Interviewer: The target is the minor tail protein, possibly just one domain of it, with this sequence: MTESDFGMTPDTADDNPVNTFPPNVFPLGAAVTVAYGSNERPFCTLGNLYRILGYLTGEVPGADDINSVIAECRHHVTHQLPTDMRTENPPPPPGDDVADIAWLGTVIGKYGPRITLTAMPGSPNNPTASDTTEGSTDA

The starting minibinder is: MSKKKLEYYFYDDDFYHFFYKDEDKGLDLNFIKFKGKFYVVLEYDDDGETIVKVRELDEERYEEFKEIANNEEELLKFVEELIEELKNE

A model of the two together, with the target as the first chain:
Amino acid sequence: MTESDFGMTPDTADDNPVNTFPPNVFPLGAAVTVAYGSNERPFCTLGNLYRILGYLTGEVPGADDINSVIAECRHHVTHQLPTDMRTENPPPPPGDDVADIAWLGTVIGKYGPRITLTAMPGSPNNPTASDTTEGSTDA
Amino acid sequence: MSKKKLEYYFYDDDFYHFFYKDEDKGLDLNFIKFKGKFYVVLEYDDDGETIVKVRELDEERYEEFKEIANNEEELLKFVEELIEELKNE
Repeated sequence: MTESDFGMTPDTADDNPVNTFPPNVFPLGAAVTVAYGSNERPFCTLGNLYRILGYLTGEVPGADDINSVIAECRHHVTHQLPTDMRTENPPPPPGDDVADIAWLGTVIGKYGPRITLTAMPGSPNNPTASDTTEGSTDA
Repeated sequence: MSKKKLEYYFYDDDFYHFFYKDEDKGLDLNFIKFKGKFYVVLEYDDDGETIVKVRELDEERYEEFKEIANNEEELLKFVEELIEELKNE
């Protein structure tokens, strides 16, 4: 049954492409919410905002903590965005949902709808957790 | 590049994305679920000027899109009709 094993698992079937995300893959809108947005200016659903912040830090934030956690993660996520996005496609001024939606459509079209992210240094989701050194000092 | 490239993504129950691109016309159409509502964003070139149209899809059009999203022929027809509507706004 080797033919059915070659990229043909039920989780990868074309008829259901959005039912599963790998745990380190997010809508581009979730990433740009962390990089440029806030709880009051999301570019993704609230569910995806909780999911990306929970992944980045290892703990899903409470509602009152969302913006502080976004600020904590912002630099780390921004450096994982396509390098020319910030200079060539900056987000519009805040306050206009229509402009935000148009901008989101533009960047998704240019850079793709998905982004793979590494978690924050020191997070349980980061495979190189030794880099941040807290209570466990290495040489 | 030909007149069409259909690519669609459904990330989870709360976020959907699909796009259609026609390089010959300098045209992009994106479907985005945003803040619990479903939107279409049309971007195209008209006489050297980039035009952007944004419209919220009503429930009937959203359900139609969901039913045909995996059928390229029906989706292309739906997209072409929607593009004509948006251009004529």

Designer: All the structures and binding outcomes here are computed predictions, not measurements.

Interviewer: Would a candidate with N30S and V41L be preferred over the starting design for engaging the target?

Designer: No, the starting design is predicted to bind better. Its N30 hydrogen-bonds to the backbone of target G105, and its V41 rests against target I101 and A102. Serine may be too short for that bond, or leucine too bulky, but the candidate has no reliable pose and the edits can't be judged separately.

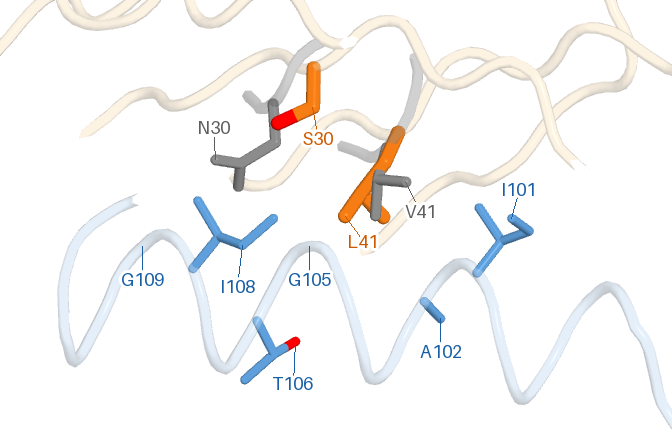
N30S and V41L near target I101, A102 and G105, with old side chains gray, new ones orange and target residues blue. Only one of the repeated predictions is pictured each time, with dashes for its possible hydrogen bonds; the text counts only contacts that most of the models share.

Interviewer: Suppose K35Y were present. Would this become a poorer binder?

Designer: Yes, it is predicted to be poorer. K35, in a binder loop, forms a salt bridge with target D97. Tyrosine lacks the positive charge, which may explain the loss, though its own placement is uncertain.

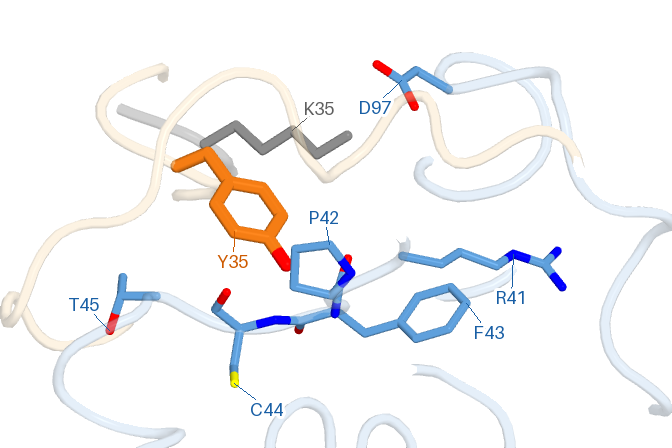
K35Y laid onto the earlier pose, near target F43 and D97.

Interviewer: Does F19L reduce binding?

Designer: No, predicted binding holds. Neither side chain makes lasting target contact from the binder's second strand. As the pose shifts, binder D12 gains a hydrogen bond and packing with target T45, while binder I32 leaves target L104. With no clear gain, F19 stays.

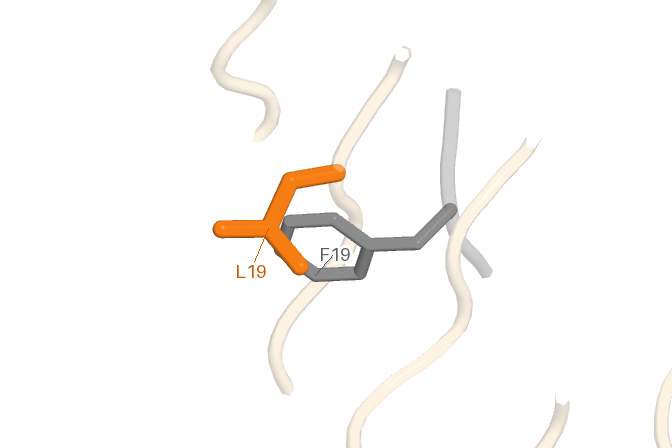
F19L, with no target residue close enough to draw.

Interviewer: Would N30V be preferred over the running best?

Designer: Yes, it is predicted to bind better. On the third strand, asparagine's hydrogen bond to target G105 gives way to valine nestling against G105 and I108. Glycine leaves an open patch on the target helix, which a compact nonpolar group plausibly covers well. The binder also shifts, bringing its D28 against target G109. N30V is carried forward.

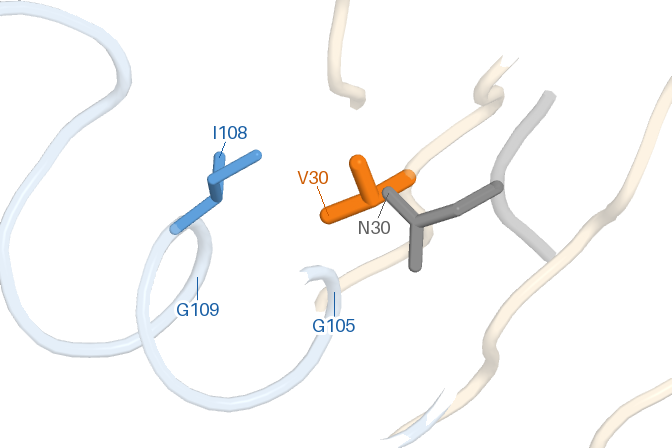
N30V beside target G105, I108 and G109.

Interviewer: Suppose Y11P were added. Would binding be poorer?

Designer: No, it is expected to be about as good. In the current pose, the binder's loop residue Y11 only grazes target V18, so there seems little to lose. Proline makes no persistent contact, and binder D28 slips off target G109. Y11 stays.

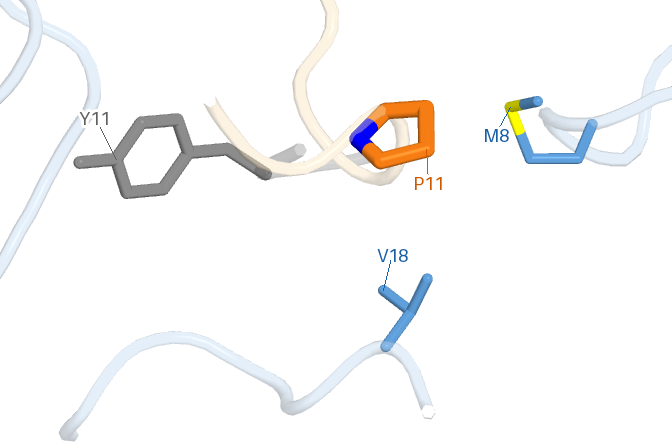
Y11P near target M8 and V18, with the old binder laid onto the new pose.

Interviewer: Does combining Y8V with V30N reduce binding?

Designer: Yes, the prediction is weaker binding. Binder position 8, on the first strand, has no stable target contact before or after. Position 30 trades its packing against target G105 and I108 for the old backbone hydrogen bond. That fits the earlier preference for valine, but Y8V could contribute too, and neither edit is kept.

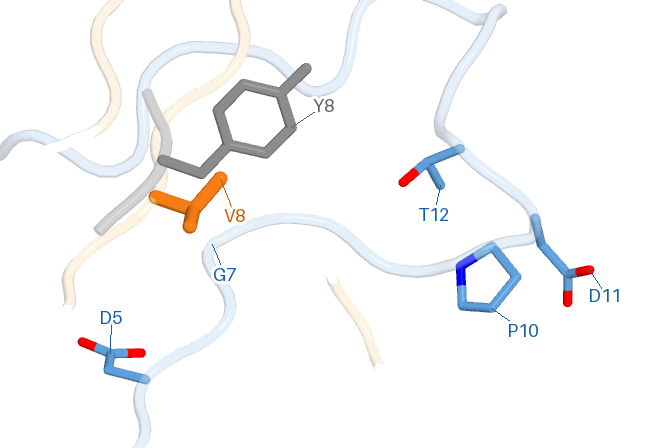
Y8V near target D5, G7, P10, D11 and T12.

Interviewer: Would Y39M be preferred over the running best?

Designer: No, the running best is predicted to bind better. Y39, on the fourth strand, leans on target I101. Methionine reaches both I101 and V98, but the pose moves. Despite new contacts elsewhere, binder K21 loses its hydrogen bond to target G109, binder F34 leaves target D97, and binder V41 leaves target I101. Those losses may outweigh the gains.

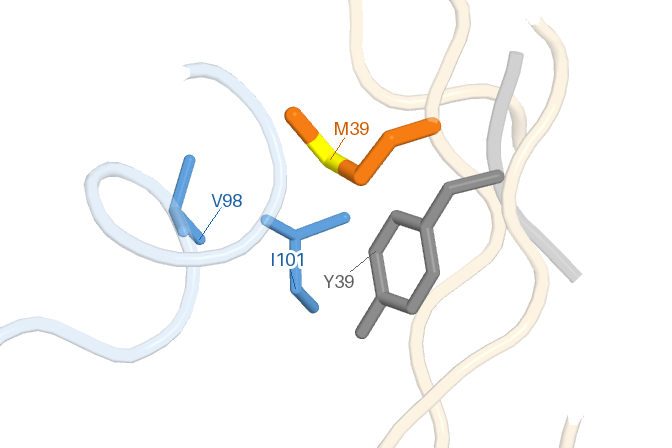
Y39M beside target V98 and I101.

Interviewer: Suppose Y39N were there instead. Would that make a poorer binder?

Designer: No, it is modelled as about equal. Asparagine keeps tyrosine's contact with target I101, so a ring seems unnecessary. Given the methionine result, preserving the surrounding fit may matter more here than being hydrophobic. Y39 stays.

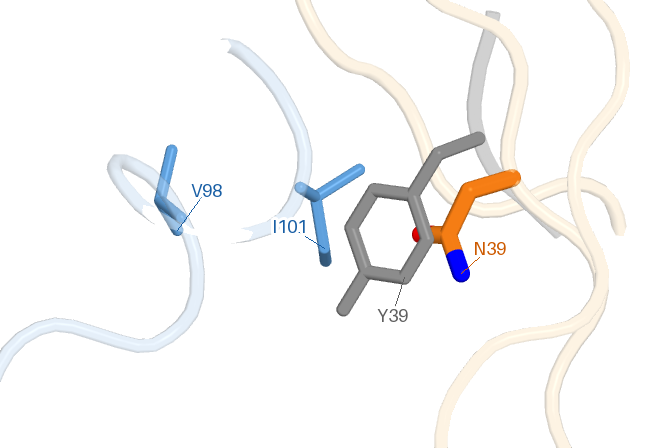
Y39N beside target V98 and I101.

Interviewer: Does Y8V together with V30P reduce binding?

Designer: Yes, predicted binding falls sharply, and no dependable pose emerges. Binder Y8 has no regular target contact to give up, whereas V30 covers target G105 and I108. Proline lacks a backbone NH and could distort the strand. Y8V fares less badly when paired with asparagine at 30, which points toward proline as the added problem.

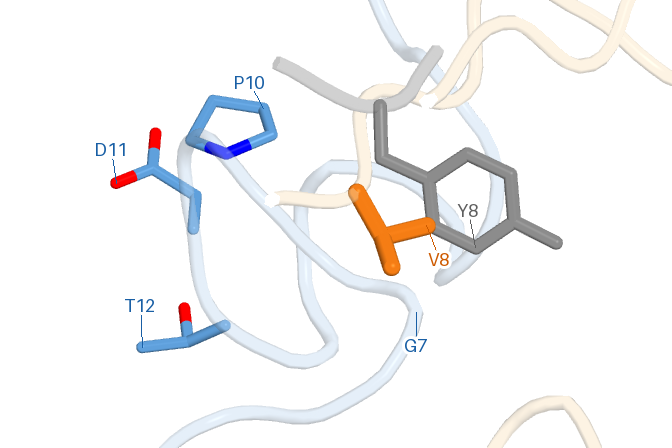
Y8V near target G7, P10, D11 and T12.

Interviewer: Would I32L be preferred over the running best?

Designer: Yes, it is computed to bind better. Both side chains sit against target L104 from the third strand. Leucine branches farther from the backbone and may fit that surface more comfortably, though the unchanged partner doesn't show why. The pose also shifts, bringing binder L6 and E72 against target F6. I32L joins N30V.

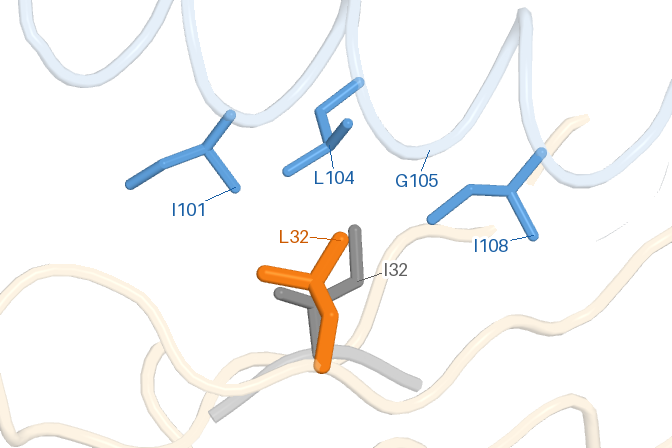
I32L among target I101, L104, G105 and I108.

Interviewer: Suppose L6I and V54S were both present. Would binding be poorer?

Designer: Yes, it is expected to be poorer. Binder position 6 loses target F6. On the fifth strand, V54 fits against target V98, I101 and A102, a nonpolar patch that the smaller, polar serine only skims. Binder E72 also leaves F6, and hydrogen bonds from binder Y9 and E43 to target R114 and T106, respectively, disappear. Serine is a plausible cause, but it isn't tested alone.

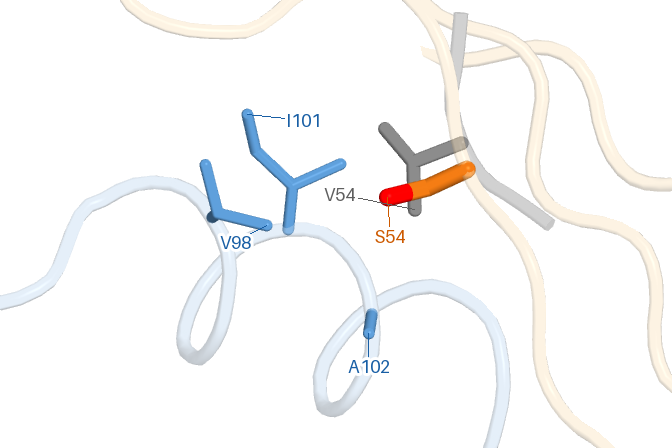
V54S beside target V98, I101 and A102.

Interviewer: Does F18W reduce binding?

Designer: No, binding holds in the prediction. Neither ring engages the target consistently from the second strand. The pose shifts and binder L6 and E72 leave target F6, suggesting those contacts are dispensable. F18 stays.

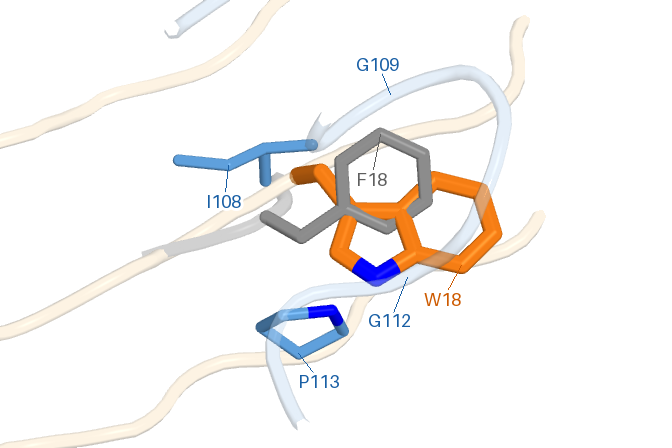
F18W near target I108, G109 and P113, with the old binder laid onto the new pose.

Interviewer: Would Y11W be preferred over the running best?

Designer: No, neither is predicted to bind better. Binder Y11 now lies against target F21, P27, N48 and R51, hydrogen-bonding to the last two. Tryptophan merely brushes target V18 and N19, and the contacts with target F6 vanish. Binder F10 and F34 gain target N16 and F43, respectively, which may compensate. Y11 stays.

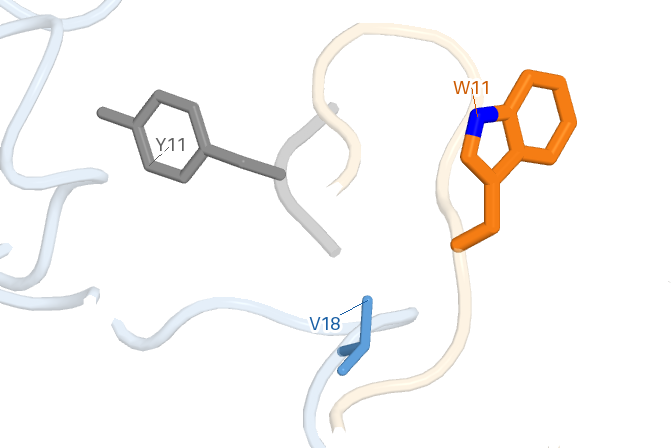
Y11W near target V18, with the old binder laid onto the new pose.

Interviewer: Suppose H17G and D28F were present. Would this be a poorer binder?

Designer: No, it is predicted to be a better one. Binder loop position 17 has no sustained target contact either way. On the third strand, D28 hardly reaches target G109, while phenylalanine lies against T106 and G109. A flat ring plausibly suits the helix surface that glycine leaves exposed. In the shifted pose, binder F19 meets target I108, although the target F6 contacts and binder Y9's hydrogen bond to target R114 go. Glycine might help by loosening its loop, so the credit can't be divided. Both edits are carried forward.

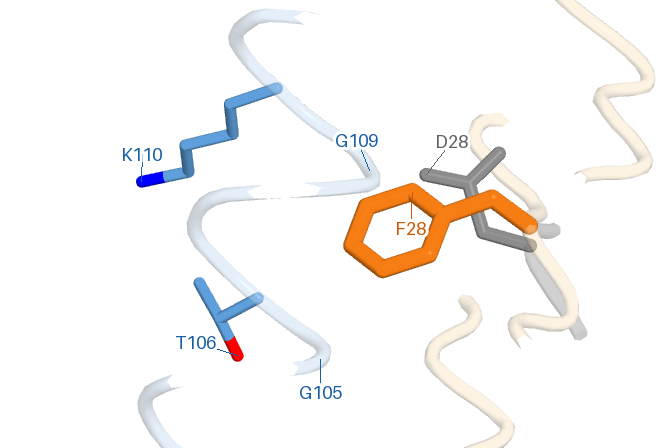
D28F beside target G105, T106, G109 and K110.

Interviewer: Does F10M reduce binding?

Designer: No, modelled binding holds. The binder's F10 rests on the target loop at N19, T20 and F21, while methionine settles on P17 and V18. Binder Y11 picks up target P27, and binder D12 picks up target T45. This looks like an even exchange, and F10 stays.

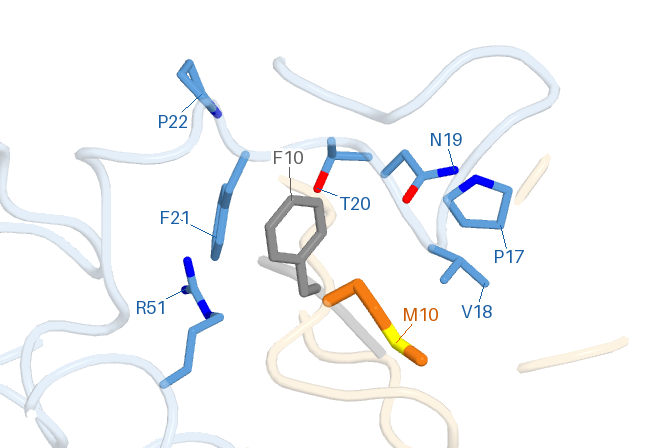
F10M along the target stretch from P17 to P22.

Interviewer: Would D24E be preferred over the running best?

Designer: No, they are predicted to bind about equally. The edit keeps the charge at a binder loop position that doesn't hold the target in either form. Binder F10 loses target T20 without evident cost. D24 stays.

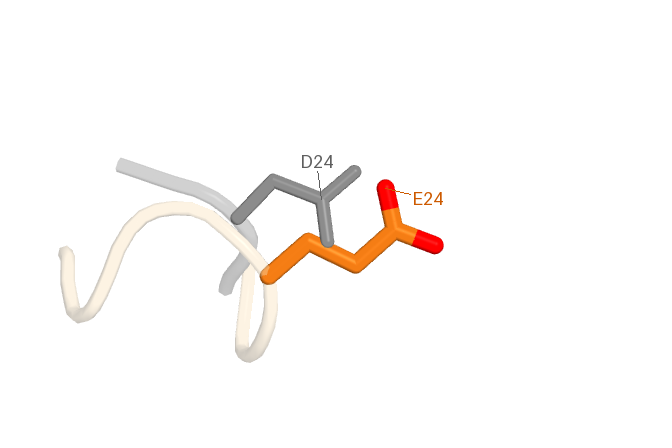
D24E, with no target residue close enough to draw.

Interviewer: Suppose F34L were present. Would binding be poorer?

Designer: Yes, that is the prediction. From the third strand, F34 lies against target D97, D100 and I101. Leucine contacts target F43 and C44 instead. Binder K35 gains target P42 but loses its packing against D97, and binder F10 leaves target T20. The broad ring probably helps seat this end of the binder on the helix, so F34 stays.

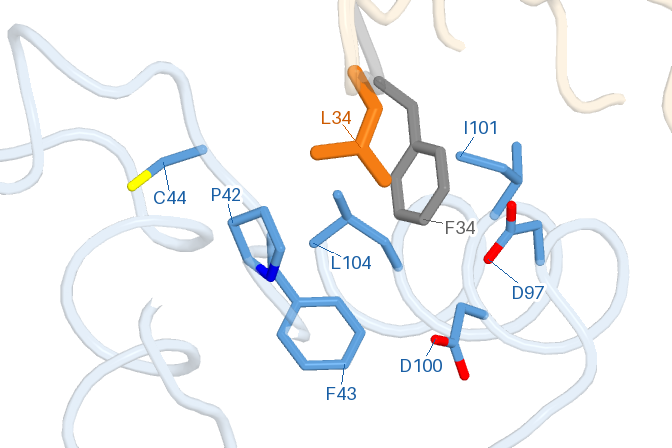
F34L among target F43, C44, D97, D100 and I101.

Interviewer: Which design is best overall?

Designer: The one carrying H17G, D28F, N30V and I32L. It is predicted to bind far better than the starting design, with a confidently modelled interface. Its sequence is: MSKKKLEYYFYDDDFYGFFYKDEDKGLFLVFLKFKGKFYVVLEYDDDGETIVKVRELDEERYEEFKEIANNEEELLKFVEELIEELKNE

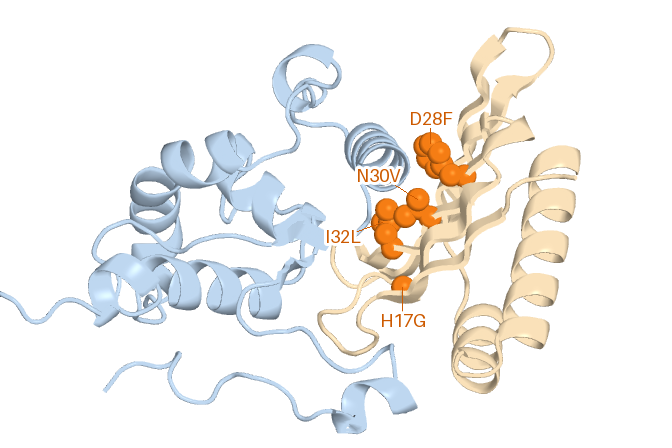
The final complex, with the target pale blue, the binder pale orange and side chains that differ from the start as orange spheres.

Interviewer: What does this target want from a binder?

Designer: The predictions favor a largely nonpolar sheet laid along the target helix from D97 to K110. The binder's third strand is central: valine at 30 over target G105 and I108, leucine at 32 against L104, and phenylalanine at 34 against D97, D100 and I101. A ring at 28 covers target T106 and G109, though its support comes only in combination with H17G. Binder V41 and V54 supply compact side chains against target I101 and A102, while position 39 accepts tyrosine or asparagine.

Polar contacts border that surface. The predictions favor keeping binder K35 for its salt bridge with target D97. The final model also pairs binder E7 with target R114, binder E43 with target T106, and binder K21 with the backbone of target G109, though none of these is edited. Binder positions 10, 11, 18, 19 and 24 tolerate the replacements tried.

The predictions argue against tyrosine at 35, leucine at 34 and methionine at 39. Paired edits also suggest caution with proline or serine at 30, leucine at 41 and serine at 54. Overall, they favor a close fit to the helix over simply adding contacts.